Mutations in a nanobody against a Chloracidobacterium signal-transduction protein

Our target was a putative signal-transduction protein containing cAMP-binding and CBS domains, from Chloracidobacterium.

Target sequence: MTSDFDFISGDATVRQALELMNQTRVHCLIVLPRDEYDAHGIITDRDIVYKVIATGGNLDKAHVHQVMTKPMFFVEPLHDIRAIARLLRAHKLTRAPVVEVGKIIGIVSITDIIRHFR

Starting nanobody, numbered sequentially along the chain: QVQLQESGGGLVQPGGSLRLSCAASGFTFSKSIMNWVRQAPGEGREWVSSIIPSGGFTYYADSVKGRFTIARDNVKNTLYLLMDSLKSDDTAVYYCARGNYLVIRRIELFESWGQGTQVTVSS

Folding the sequences together gives this model.
């Protein structure tokens, strides 16, 4: 299972993150670590709506690192579809990064599960 | 004024190695995401590799993973691409490109480009 995803700096504004999501038609962005001692983060369209828009925040003054989740939750590609579905349900997520041997290889979503479940 | 100047290209046999350099000036190199992009004859541009400002994380296209190494020297403001196990498919003009702090891989969003250096892999 594969999905498009993109990267963004934690130093970007939330407006820049929103614009990138719209341009690339993705629902989440992987946030780049600042250095070798840092972890990848994730910011979603839900994060922007709930944490910035709903609270009256200024998208041009809020930064990705203030809104993201770090370290990001992820799944491995060896789990069966039901295991992935249980993990997404348990964490109340509609999607998660897929990581294989320390590399981000894609995003799995509930839409992907529906399309591939027989 | 932003300037990126690639060097180190040339003719090499399959299986050979080459090191590309990119000298940067006119911007704060140590705060920029830096990228390598290549363009084979008659083809579009292909993203090759990216490196974060600190140098601590690197990203590679599947076509070059395990063979190419991106590196940077923030004291000398220089970006490098170490190319091993070269194949004829690697023949291209290689460009150094400055990414904005938003993205990697999105070539259309890169802010500044060098003139390129030719790499030719032939027997």
């Amino acid at each position: 299972m594969t999905s498009d995803f993109d990267f963004i700096s934690g130093d970007a504004t939330v407006r820049q993150a929103l614009e990138l999501m719209n341009q690339t038609r993705v629902h989440c962005l992987i946030v780049l670590p600042r250095d070798e001692y840092d972890a990848h983060g994730i910011i979603t369209d839900r994060d922007i709506v709930y944490k910035v828009i709903a609270t009256g925040g200024n998208l041009d003054k809020a930064h990705v690192h203030q809104v993201m989740t770090k370290p990001m939750f992820f799944v491995e590609p060896l789990h069966d579809i039901r295991a992935i579905a249980r993990l997404l349900r348990a964490h109340k997520l509609t999607r998660a990064p897929v990581v294989e041997v320390g590399k981000i290889i894609g995003i799995v979503s509930i839409t992907d599960i529906i399309r591939h479940f027989r | 004024q932003v300037q990126l100047q690639e060097s180190g290209g040339g003719l090499v046999q399959p299986g050979g190695s080459l090191r590309l350099s990119c000298a940067a000036s006119g911007f704060t190199f140590s705060k920029s995401i830096m990228n390598w992009v290549r363009q084979a004859p008659g083809e579009g541009r292909e993203w090759v590799s990216s490196i974060i400002p600190s140098g601590g994380f690197t990203y590679y296209a599947d076509s070059v993973k395990g063979r190419f190494t991106i590196a940077r020297d923030n004291v000398k403001n220089t970006l490098y691409l170490l190319m091993d196990s070269l194949k004829s498919d690697d023949t291209a003009v290689y460009y150094c490109a400055r990414g904005n702090y938003l993205v990697i891989r999105r070539i259309e969003l890169f802010e500044s480009w060098g003139q390129g250096t030719q790499v030719t892999v032939s027997s």

Every structure and binding effect described here was predicted by computer, not measured.

The first mutant changed the binder's glycine 56 to lysine, in CDR2, where the glycine only grazed the target's Glu36. This was expected to reduce affinity, so the starting design remained our baseline. The mutant could not be placed reliably on the target, which left no contacts to explain why a lysine beside a glutamate fared poorly.

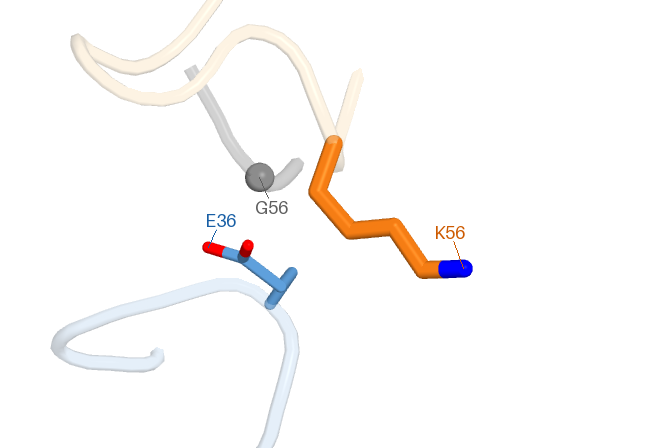
Glycine 56 to lysine near the target's Glu36, with the old side chain in gray, the new one in orange and the target in blue. Here and below, any dashes link polar atoms that lie close in one sampled model; the text follows the consensus of the predictions, so the two can differ.

Over in CDR3, the next mutation was isoleucine 104 to leucine. The isoleucine rested against the target's Phe7 and Leu32. Expected affinity was about the same, and the baseline stood. Leucine kept both contacts, while the binder's Tyr101 picked up one with the target's Asp11. This hydrophobic patch seemed to accept either isomer.

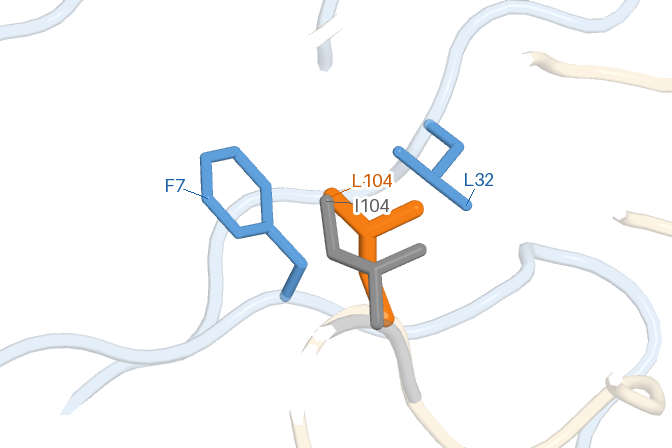
Isoleucine 104 to leucine, beside the target's Phe7 and Leu32.

In the same loop came tyrosine 101 to methionine. The tyrosine lay against the target's Ala12 and Gln16, and its backbone was hydrogen-bonded to that of Ser9. The mutation was expected to leave affinity essentially unchanged and was not kept. Methionine merely brushed Ser9, which suggested that the tyrosine's contacts were dispensable.

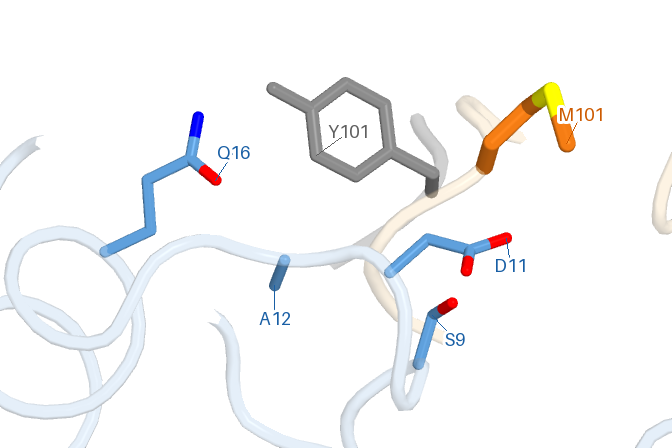
Tyrosine 101 to methionine, with the target's Ser9, Asp11, Ala12 and Gln16.

The next mutant combined glycine 56 to lysine, tyrosine 101 to lysine and isoleucine 104 to leucine. On the target, the glycine had skimmed Glu36, the tyrosine had met Ser9, Ala12 and Gln16, and the isoleucine had covered Phe7 and Leu32. Together these mutations were expected to enhance affinity, and all three entered the baseline.

Lys56 now leaned on Glu36, Lys101 hardly reached Ser9, and Leu104 held only Phe7. The binder's Ser54 and Phe57 both let go of the target's Asp35. Extra positive charge may have suited this acidic surface, but no single mutation could take the credit, and remember that Lys56 alone had been unfavorable.

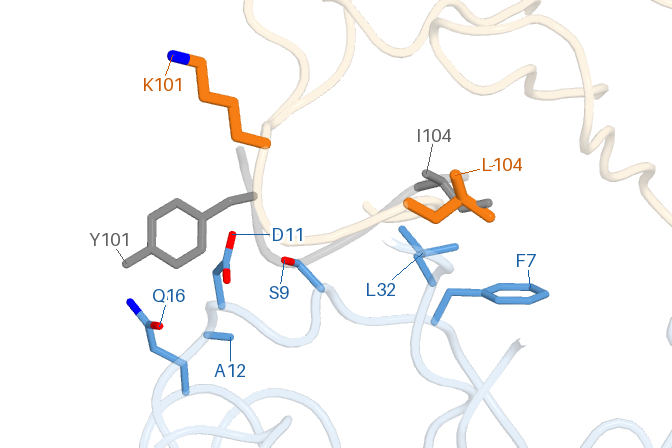
Isoleucine 104 to leucine and tyrosine 101 to lysine, with the target's Phe7, Ser9, Asp11, Ala12, Gln16 and Leu32.

From that baseline came leucine 104 to tryptophan, replacing a side chain that sat on the target's Phe7. The change was expected to reduce affinity sharply and was dropped. No dependable model of the complex emerged, but the double ring was plausibly too bulky for a space that took leucine or isoleucine.

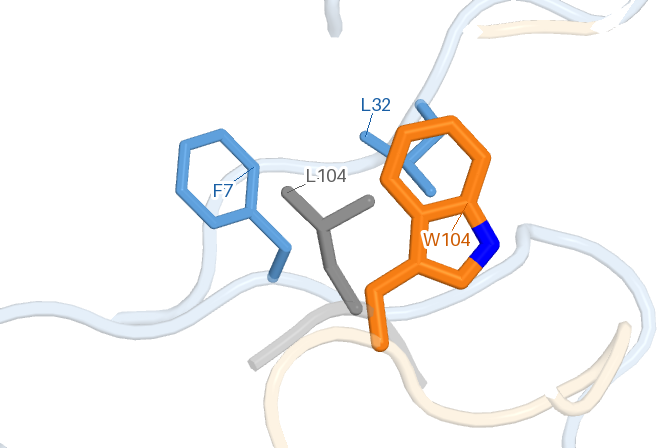
Leucine 104 to tryptophan, beside the target's Phe7 and Leu32.

Another mutant joined tyrosine 59 to methionine, in CDR2, with valine 103 to tyrosine and arginine 106 to histidine, in CDR3. Tyr59 had touched the target's Phe7 and Leu32 and hydrogen-bonded to His40. Val103 had lightly met Phe7 and Leu20, and Arg106 had lain along the target's helix at Leu20 and Thr24. The combination was expected to reduce affinity, and none of it was retained.

Met59 contacted the target's Phe5 and Phe7, Tyr103 reached Ile8 and Leu20, and His106 touched Leu20 and hydrogen-bonded to Asp6. Elsewhere in the binder, Ile52 gained the target's Pro33, Phe57 traded Pro33 for Phe7 and the target's own Ile104, and Arg105 lost Phe7. Giving up the His40 hydrogen bond may have hurt, though the three effects could not be separated.

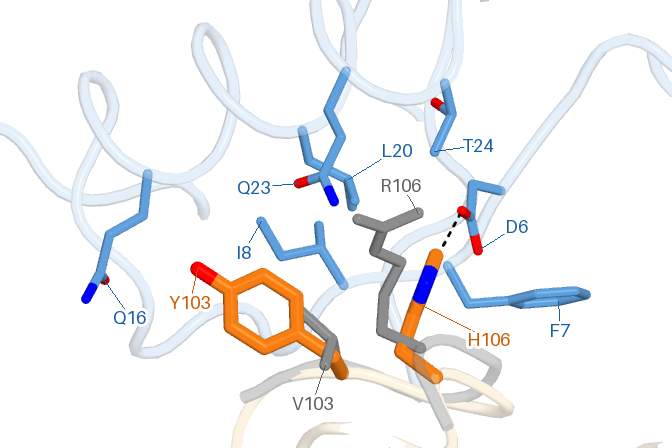
Arginine 106 to histidine and valine 103 to tyrosine, with target residues including Asp6, Phe7, Ile8, Leu20 and Thr24.

Then came leucine 104 to glycine, again at the residue lying on the target's Phe7. A large reduction in affinity was expected, so leucine stayed. The binding arrangement was too uncertain to read. Glycine presumably left Phe7 uncovered, and it may also have loosened the loop.

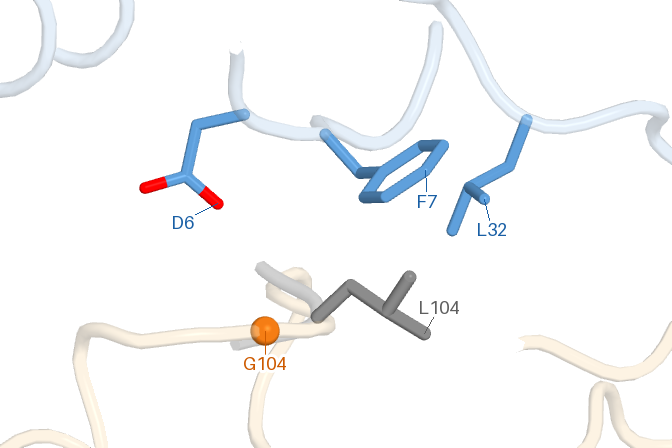
Leucine 104 to glycine, with the target's Asp6, Phe7 and Leu32.

The following mutation, lysine 101 to arginine, replaced a residue in only faint contact with the target's Ser9. It was expected to make little difference to affinity, and the baseline kept its lysine. Arginine did reach the target's Asp11 and form a salt bridge. Such pairs often repay little more than the cost of shedding water, which may have been the case here.

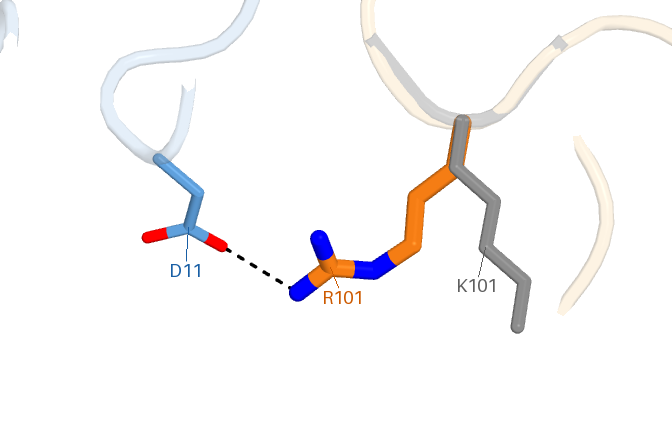
Lysine 101 to arginine, beside the target's Asp11.

Further along CDR3 was leucine 109 to lysine, at a position with no lasting contact with the target. This mutation was expected to enhance affinity, and it joined the baseline. The lysine made no stable contact either, but the binder's Leu104 now reached the target's Leu32. The effect was probably indirect, through loop shape or overall charge, and the contacts could not settle which.

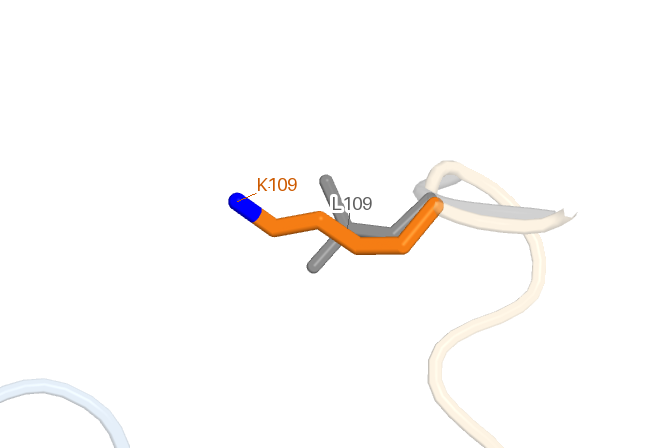
Leucine 109 to lysine, with no target residue close enough to be drawn.

Next, serine 54 to glycine, asparagine 100 to lysine and leucine 104 to alanine were made together. Ser54 had rested on the target's Glu36, Asn100 had no regular partner, and Leu104 had spanned Phe7 and Leu32. The set was expected to reduce affinity greatly and was discarded. It gave no trustworthy complex. Shrinking residue 104 was a natural suspect, given the glycine result there, but the other two mutations could have contributed.

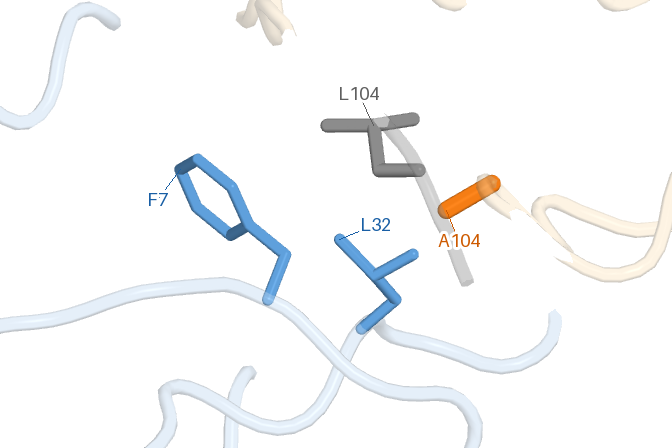
Leucine 104 to alanine, beside the target's Phe7 and Leu32.

Valine 103 to arginine altered a CDR3 residue that just skirted the target's Phe7 and Leu20. Here the expectation was reduced affinity, and valine remained. The arginine lay against Leu20, so a long, charged side chain may have been a poor match for this largely hydrophobic spot.

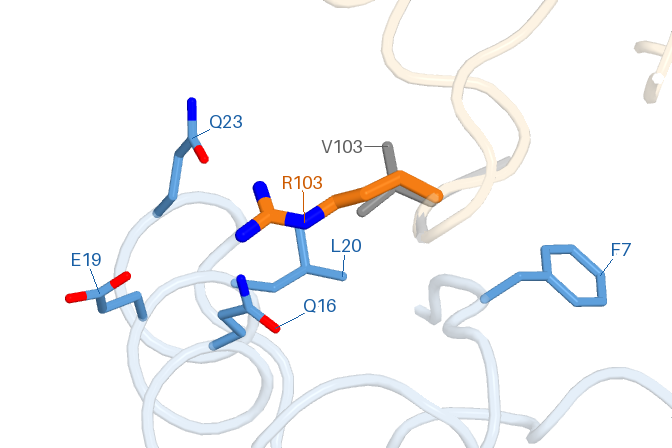
Valine 103 to arginine, with the target's Phe7, Gln16, Glu19, Leu20 and Gln23.

Two residues along came arginine 105 to isoleucine. The arginine hydrogen-bonded to the backbone of the target's Phe5, pressed against Asp6 and Phe7, and formed a salt bridge with Asp6. Replacing it was expected to reduce affinity severely, and the baseline held. The mutant found no well-defined position on the target, probably because isoleucine could supply neither the charge nor the side-chain hydrogen bonds of arginine.

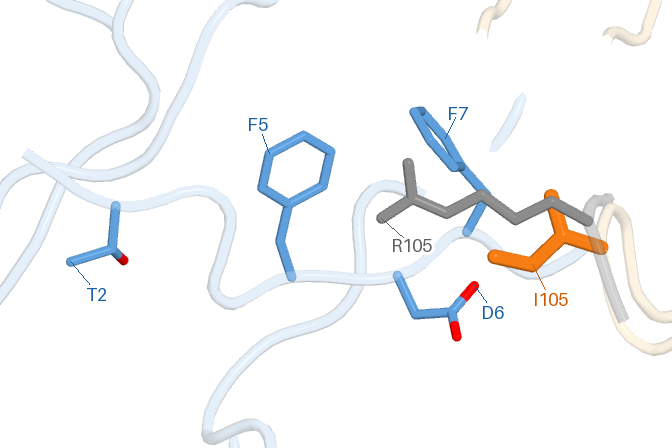
Arginine 105 to isoleucine, with the target's Thr2, Phe5, Asp6 and Phe7.

Lysine 101 to leucine took us back to the residue that brushed the target's Ser9. This was expected to reduce affinity and was not adopted. Leucine touched Ser9 just as lightly, while the binder's Ser54 lost the target's Glu36. Since arginine had matched lysine, and methionine had matched tyrosine, charge near the target's Asp11 may have mattered more here than close packing.

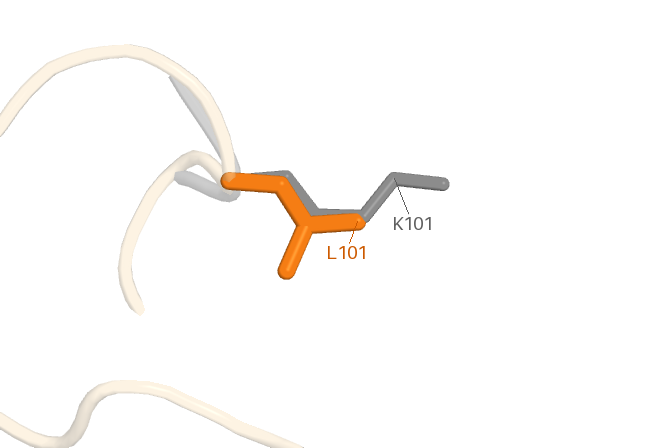
Lysine 101 to leucine, with no target residue near enough to be shown.

In CDR2, isoleucine 52 to leucine changed a residue that had no consistent contact with the target. The swap was expected to enhance affinity and was carried into the baseline. Leu52 settled against Leu32 and Pro33 in a target loop. Moving the branch point one carbon outward apparently let a side chain of the same size reach this nonpolar surface.

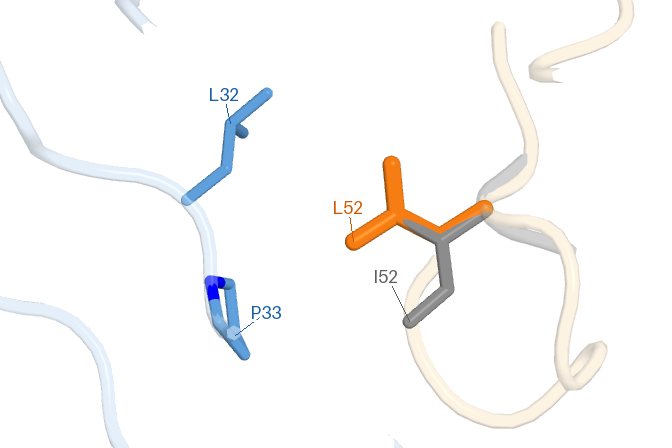
Isoleucine 52 to leucine, beside the target's Leu32 and Pro33.

On that background came arginine 105 to valine. The arginine still had its hydrogen bond to the target's Phe5 backbone, its salt bridge with Asp6 and its contact with Phe7. Valine was expected to reduce affinity, so arginine was retained. The short side chain scarcely reached Asp6 and Phe7, and the binder's Leu104 slipped off Leu32. As with isoleucine, the missing polar interactions were the likely cost.

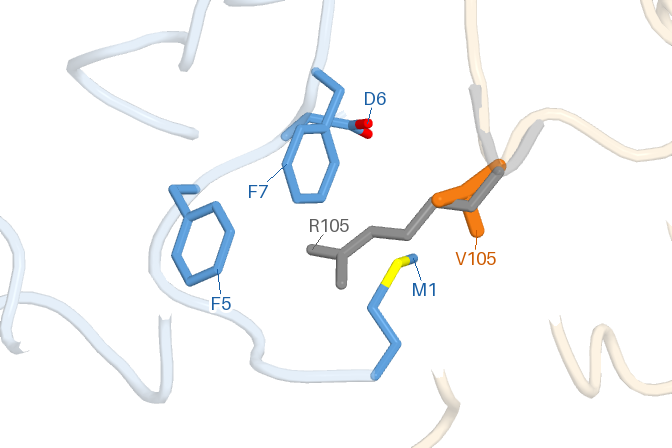
Arginine 105 to valine, with the target's Met1, Phe5, Asp6 and Phe7.

Serine 54 to aspartate changed a CDR2 residue resting on the target's Glu36. Expected affinity hardly moved, and serine stayed. Aspartate kept the same contact, so perhaps water or the binder's nearby Lys56 softened the repulsion between the two acids.

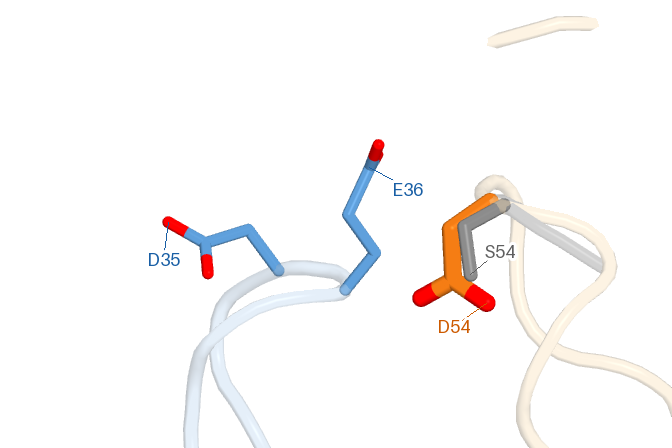
Serine 54 to aspartate, beside the target's Asp35 and Glu36.

Tyrosine 59 to tryptophan replaced a ring that lay against the target's Phe7, Leu32 and His40 and hydrogen-bonded to that histidine. The mutation was expected to reduce affinity by a wide margin and was set aside. Tryptophan kept Phe7 and Leu32 but lost His40 altogether, and the binder's Leu104 came off Leu32. The larger ring lacked tyrosine's hydroxyl and may also have crowded the patch it shared with Leu104.

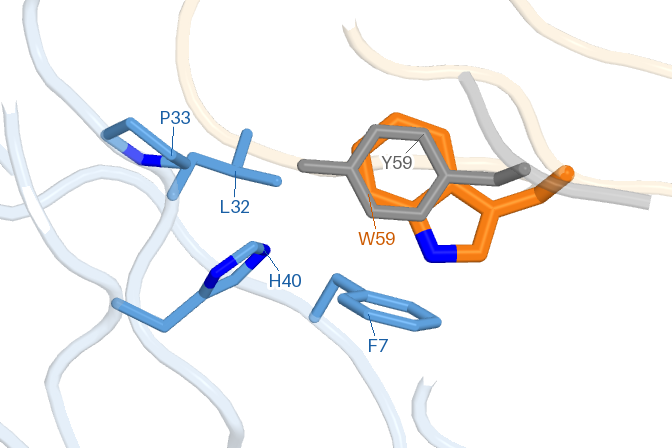
Tyrosine 59 to tryptophan, with the target's Phe7, Leu32, Pro33 and His40.

The best design of the series therefore carried isoleucine 52 to leucine, glycine 56 to lysine, tyrosine 101 to lysine, isoleucine 104 to leucine and leucine 109 to lysine. Together they were expected to enhance affinity greatly over the start, and the interface was predicted with confidence.

Its sequence was: QVQLQESGGGLVQPGGSLRLSCAASGFTFSKSIMNWVRQAPGEGREWVSSILPSGKFTYYADSVKGRFTIARDNVKNTLYLLMDSLKSDDTAVYYCARGNKLVLRRIEKFESWGQGTQVTVSS

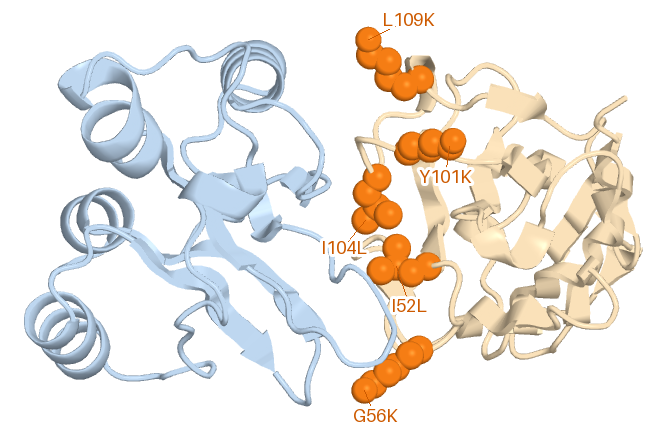
The whole final complex, with the target in pale blue, the binder in pale orange and the side chains that differ from the start as orange spheres.

So what did the predictions favor? At the center, they favored a close fit around the target's Phe7 and Leu32. That meant leucine or isoleucine at binder position 104, leucine at 52 to reach Leu32 and Pro33, and tyrosine at 59 to add a hydrogen bond to His40. Beside that patch they favored arginine at 105, engaging the target's Asp6 and the backbone of Phe5.

Other contacts surrounded these in the final model, although their separate worth was not established. The binder's Lys56 and Phe57 held the target loop around Glu36, Thr58 hydrogen-bonded to the target's Lys103, Leu102 paired backbones with Ser9, and Arg106 formed a salt bridge with Asp6. Lysine or arginine at binder position 101 and lysine at 109 also did well, even though neither lysine made much direct contact.

The things to avoid in the binder were a much larger or much smaller residue at 104, tryptophan at 59, a branched hydrophobic residue at 105, arginine at 103 and leucine at 101. Overall, the predictions favored well-fitted nonpolar side chains on the Phe7 and Leu32 patch, intact polar links to Asp6 and His40, and positive charge at selected positions around them.